Replacements in a minibinder against a Saprospiraceae outer membrane protein

The target was an outer membrane protein from Saprospiraceae, possibly a single domain of it.

Target sequence: MKNLLLSLTLLLSSMSFSFAQRAAYVDMTQIMDAVPEYKTAQAELDQLAERWRQEIAKEYEQIEQLYREYQAREVLMSDEMKTQKQNEIIEKEKAVRALQDQRFGAEGELFSKRQSLVKPIQEKVYKTIELLAKERNYDFIFTAPDGSQMIYAKADKDLTAEVVKRLSK

Starting binder: GKKKASLEEVTKAFKEALKKRGLEKFKVEGSEEKDLGYYRFTLPDKDHPDSKNALSFIKHYKKIRKAVDELAKKYGSSYILVTYKN

All structures and binding changes below were computed, not observed in experiments.

The first mutant combined A5L and S78D in binder loops, where Ala5 made no steady contact and Ser78 grazed target Arg53. Predicted affinity fell sharply. Neither new residue engaged the target, and binder Arg40 lost its hydrogen bond to the target's Phe104 backbone. The contacts did not explain so large a loss.

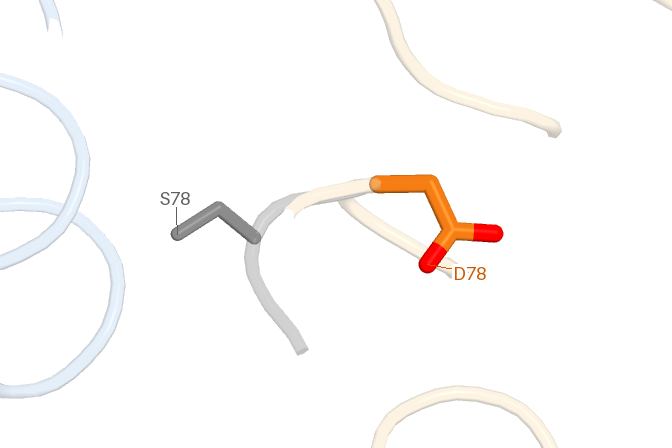
S78D, with the old binder overlaid on the new pose and no target residue near enough to draw (old side chains are gray, new ones orange, and target residues blue where shown). Here and below, any dashes link polar atoms that lie close in one sampled model; a bond that most other predictions lack is treated as absent in the text.

F57H and K62R altered binder helix 2, where Phe57 packed against target Tyr60 and Lys62 against Glu64. This mutant was predicted to bind more weakly than the parent sequence. His57 traded the aromatic packing for a hydrogen bond to target Glu93, while Arg62 formed a salt bridge with Glu64 but lay near the target's Arg68. Lost packing or charge repulsion may have outweighed the new bonds.

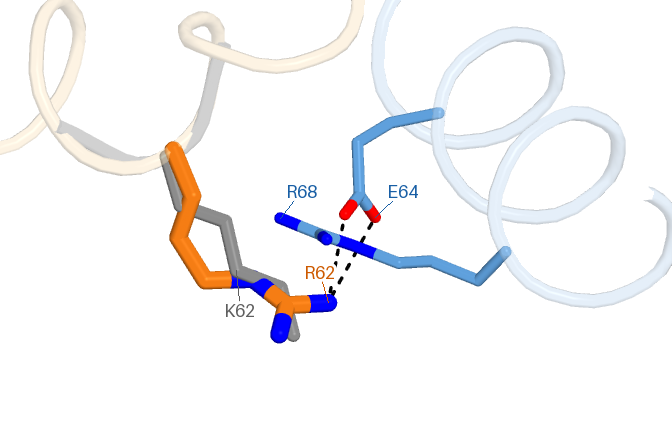
K62R with target Glu64 and Arg68.

Y61I, K62Y and R65K also lay in helix 2. Binder Tyr61 had rested on target Tyr60, Glu61 and Glu64, Lys62 on Glu64, and Arg65 lightly on Ala57. Modelled binding dropped steeply. No reliable pose emerged, perhaps because both a broad ring and a positive charge had been removed beside the target's glutamates.

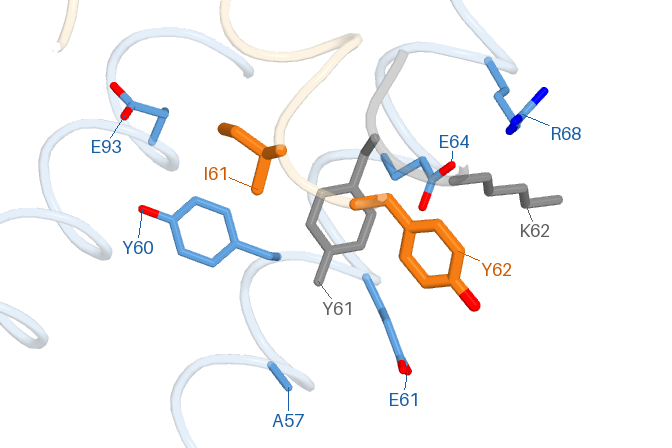
Y61I and K62Y with target Ala57, Tyr60, Glu61, Glu64, Arg68 and Glu93.

N53V, K59L and K62Y replaced binder Asn53, which had no steady contact, and the lysines lying against target Tyr67 and Glu64. The binder became far weaker in the prediction, and its placement was again uncertain. Sharing K62Y with the previous mutant suggested a role for the lysine near Glu64, although that replacement was never tested alone.

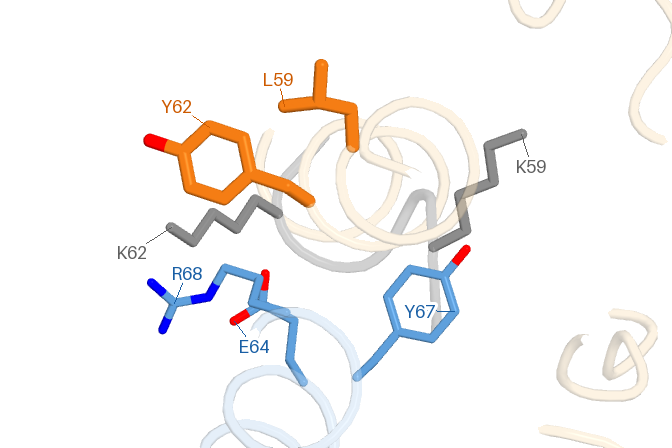
K62Y and K59L, overlaid on the earlier design's pose, with target Glu64, Tyr67 and Arg68.

K15E in helix 1 and H48N in a loop changed binder residues with no steady target contact. Together they pushed predicted binding upward, and this mutant became the parent sequence. Neither new residue engaged the target, but binder Arg40 gained a salt bridge to target Asp101. Any benefit was presumably indirect.

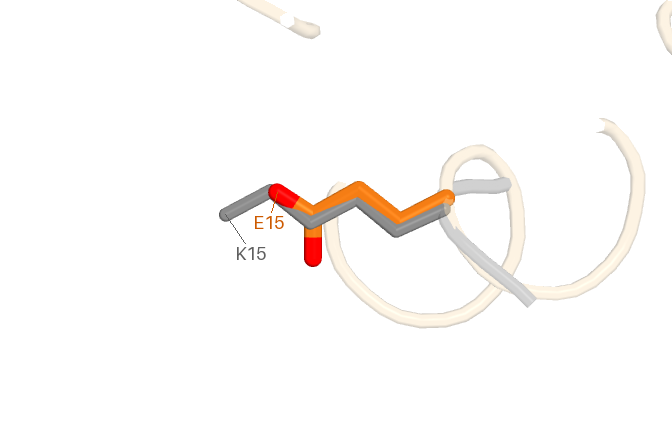
K15E, with no target residue close enough to draw.

The next mutant carried L36F, Y38T and K59R. Binder Leu36, in a loop, had packed against target Leu110, Phe111 and Arg114, and Tyr38, in strand 2, against Phe104, hydrogen-bonding to its backbone. Lys59 had touched target Tyr67 and Arg68. Computed affinity was greatly reduced. Arg59 kept the lysine's contacts, but Phe36 lost Leu110, Thr38 made no steady contact, and the salt bridge to Asp101 disappeared. Threonine was probably too short to replace the tyrosine.

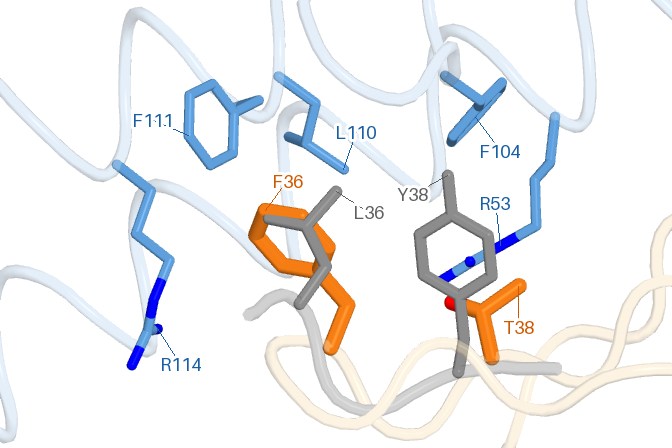
L36F and Y38T with target Arg53, Phe104, Leu110, Phe111 and Arg114.

E33D, Y61A and L81E replaced binder Glu33, which brushed target Ala106, Tyr61, which covered Tyr60 and Glu64, and Leu81 of strand 3, which packed on Phe104. Predicted affinity fell. The pose shifted, with Asp33 grazing target Phe111, Ala61 retaining only Tyr60, and Glu81 leaving Phe104 for Leu110 and a salt bridge with Arg114. That ion pair apparently could not offset the lost aromatic contacts.

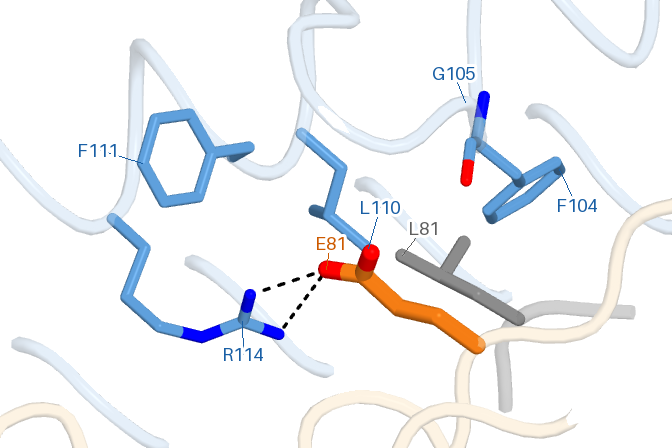
L81E, with the old binder overlaid on the new pose, and target Phe104, Gly105, Leu110, Phe111 and Arg114.

L81I and Y84W changed the binder leucine on target Phe104 and a loop tyrosine that packed and hydrogen-bonded with Arg97. The mutant was the weaker binder in the model. Ile81 added target Leu110 and Trp84 added Gln100, but the pose moved, breaking the hydrogen bonds from binder Asp35 to Arg114 and from Tyr38 to Phe104. The bulkier tryptophan may have displaced the binder.

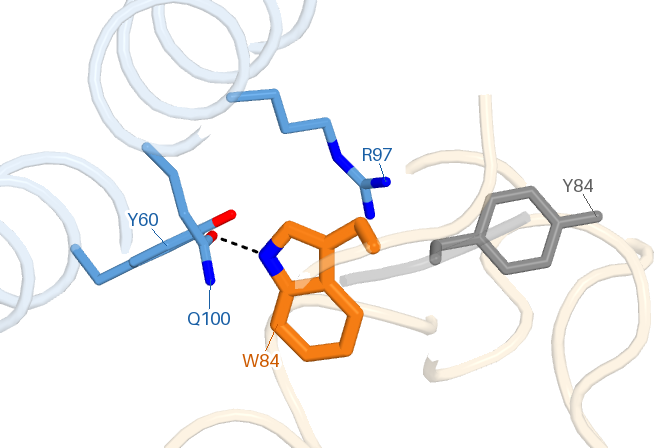
Y84W, with the old binder overlaid on the new pose, and target Tyr60, Arg97 and Gln100.

R65K, V68R and Y84P were then combined. In the binder, Arg65 had skimmed target Ala57, Val68 had no steady contact, and Tyr84 lay on Arg97. Predicted binding rose, and this mutant became the parent sequence. Pro84 packed against target Glu93 and Arg97, Lys65 remained peripheral, and Arg68 met target Arg53 despite their like charges. Proline may have fitted compactly and stiffened the loop, but its contribution was not isolated.

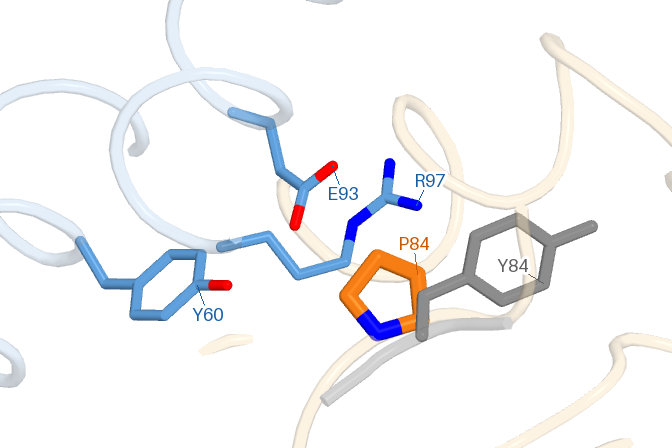
Y84P with target Tyr60, Glu93 and Arg97.

Y61S and P84L removed the binder ring spanning target Tyr60, Glu61 and Glu64, and the proline on Glu93 and Arg97. The binder became weaker in the prediction. Leu84 kept the proline's partners, whereas Ser61 only grazed Glu64 and binder Lys62 lost its packing there. Loss of the broad tyrosine surface was a likely cause.

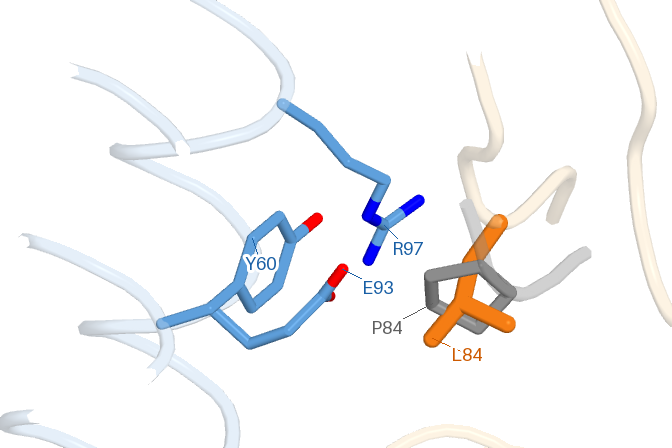
P84L with target Tyr60, Glu93 and Arg97.

I58T and K85L replaced binder Ile58, nestled among target Tyr60, Ile63, Glu64, Tyr67, Ile89 and Glu93, and Lys85, at the edge of Arg97. The pair pushed modelled binding far downward and left no dependable pose. A polar hydroxyl probably suited this largely hydrophobic pocket poorly.

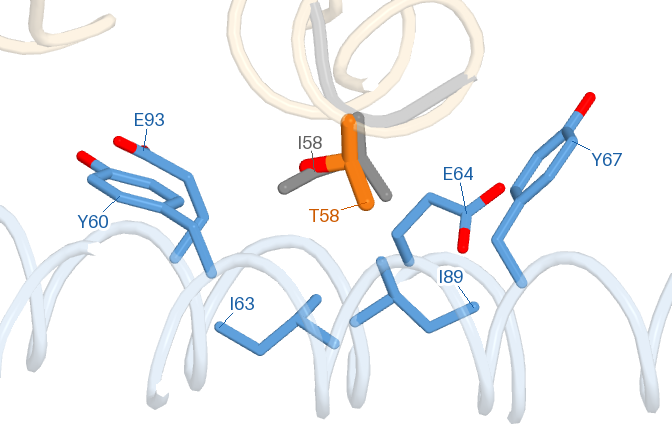
I58T, overlaid on the earlier design's pose, with target Tyr60, Ile63, Glu64, Tyr67, Ile89 and Glu93.

I58V, Y79K and L81T changed the same pocket residue, a binder loop tyrosine on target Asp46 and Ala49, and the leucine on Phe104. Predicted affinity was essentially unchanged, and the parent sequence was kept. Val58 lost target Tyr60 and Ile89 but held the rest of the pocket. Lys79 formed a salt bridge with Asp46, and Thr81 stayed on Phe104 while hydrogen-bonding to Gln100. Binder Tyr38 moved from Phe104 to Asp46 and Ala49. Since valine resembles threonine in size, position 58 seemed more sensitive to polarity than to modest shrinkage.

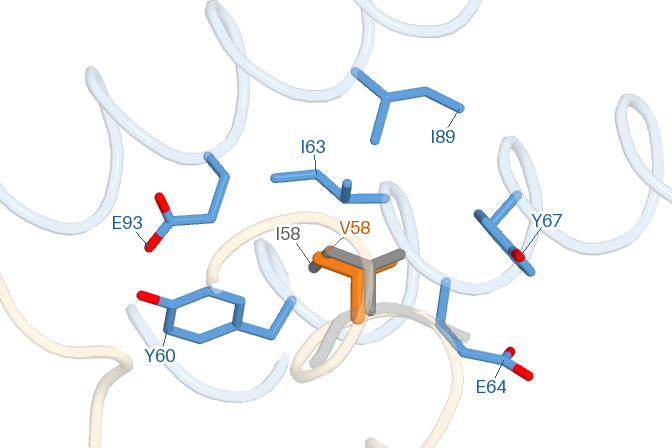
I58V with target Tyr60, Ile63, Glu64, Tyr67, Ile89 and Glu93.

L81T was next paired with N86D, replacing the binder leucine on target Phe104 and an asparagine hydrogen-bonded to Arg97. Computed affinity held steady, leaving the parent sequence in place. Thr81 packed on target Gln100 and Phe104, while Asp86 only brushed Arg97. New bonds from binder Asp69 to Arg53 and from Val82 to Gln100 may have compensated.

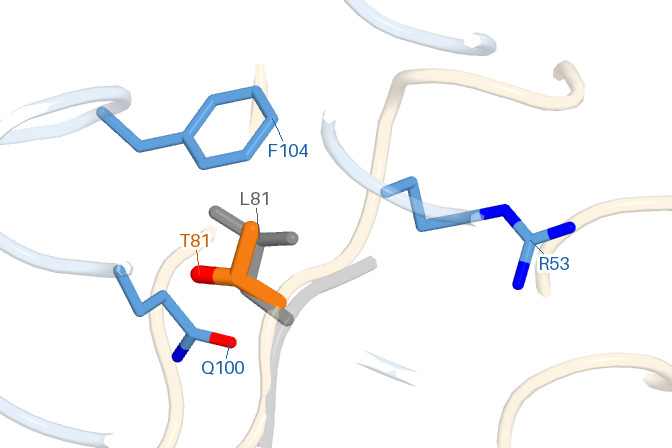
L81T with target Arg53, Gln100 and Phe104.

L36F, R68Q and S78N changed binder Leu36, on target Leu110, Phe111 and Arg114, Arg68, against Arg53, and Ser78, near Glu50 and Arg53. The mutant was predicted to be neither stronger nor weaker and was not retained. Phe36 kept the leucine's partners, while Gln68 and Asn78 touched the target only lightly. Binder Arg68 thus appeared dispensable, and the tolerance of L36F made Y38T the likelier cause of the earlier loss.

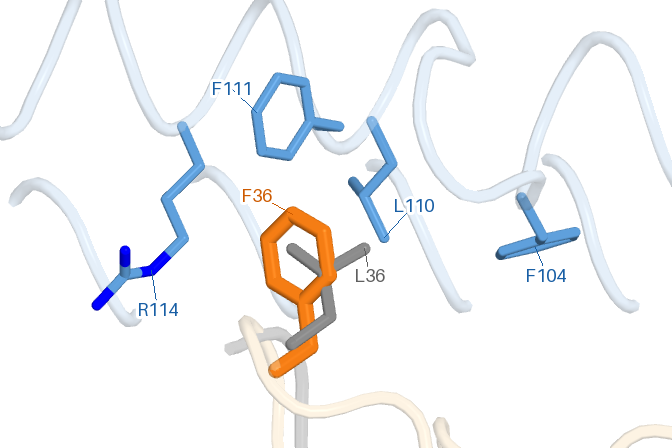
L36F with target Phe104, Leu110, Phe111 and Arg114.

L36D, Y61K and R68Y replaced the binder residues packed on the target's Leu110, Tyr60 and Arg53 patches, respectively. Predicted binding dropped sharply. Asp36 kept only a backbone hydrogen bond with target Arg114, Lys61 lost Glu61, and Tyr68 grazed Arg53. Binder Tyr38 and Arg40 also released Phe104 and Asp101. A charge facing hydrophobic Leu110 and Phe111 was probably unfavorable, although Y61K may have contributed.

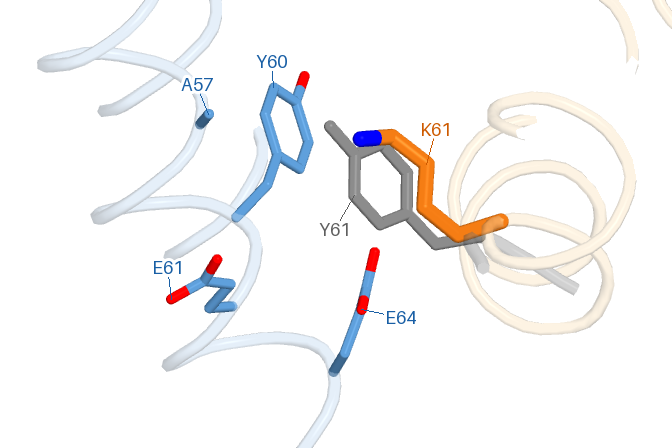
Y61K with target Ala57, Tyr60, Glu61 and Glu64.

The best design carried K15E, H48N, R65K, V68R and Y84P. It was predicted to bind far better than the starting binder, with a confidently modelled interface.

Final binder: GKKKASLEEVTKAFEEALKKRGLEKFKVEGSEEKDLGYYRFTLPDKDNPDSKNALSFIKHYKKIKKARDELAKKYGSSYILVTPKN

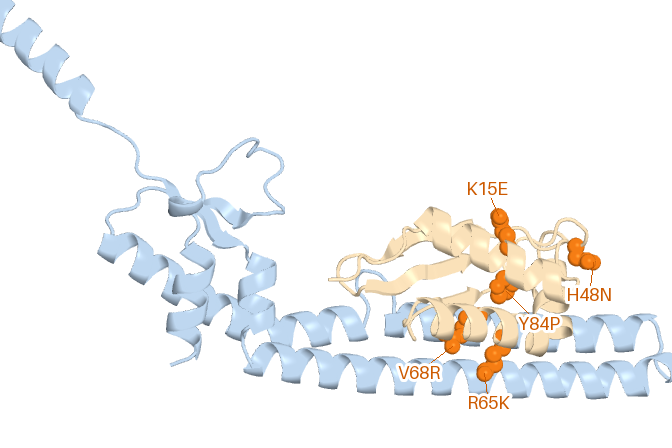
The final complex, with the target pale blue, the binder pale orange, and side chains that differ from the start as orange spheres.

The predictions favored a binder that covered two largely nonpolar regions of this target. In the region around target Tyr60, Ile63, Tyr67 and Ile89, they favored Leu55, isoleucine or valine at binder position 58, aromatic rings at 57 and 61, and lysine at 62 beside target Glu64. In the region around target Phe104, Leu110 and Phe111, they favored leucine or phenylalanine at binder position 36, tyrosine at 38, and leucine or threonine at 81, with Arg40 paired to target Asp101. Proline was the preferred binder residue at 84, against target Glu93 and Arg97.

Although most replacements were tested in combination, the predictions argued against a polar residue at binder position 58, acids at 36 or 81, loss of the tyrosines at 38 or 61, tyrosine at 62, and tryptophan at 84. New salt bridges did not reliably make up for lost packing.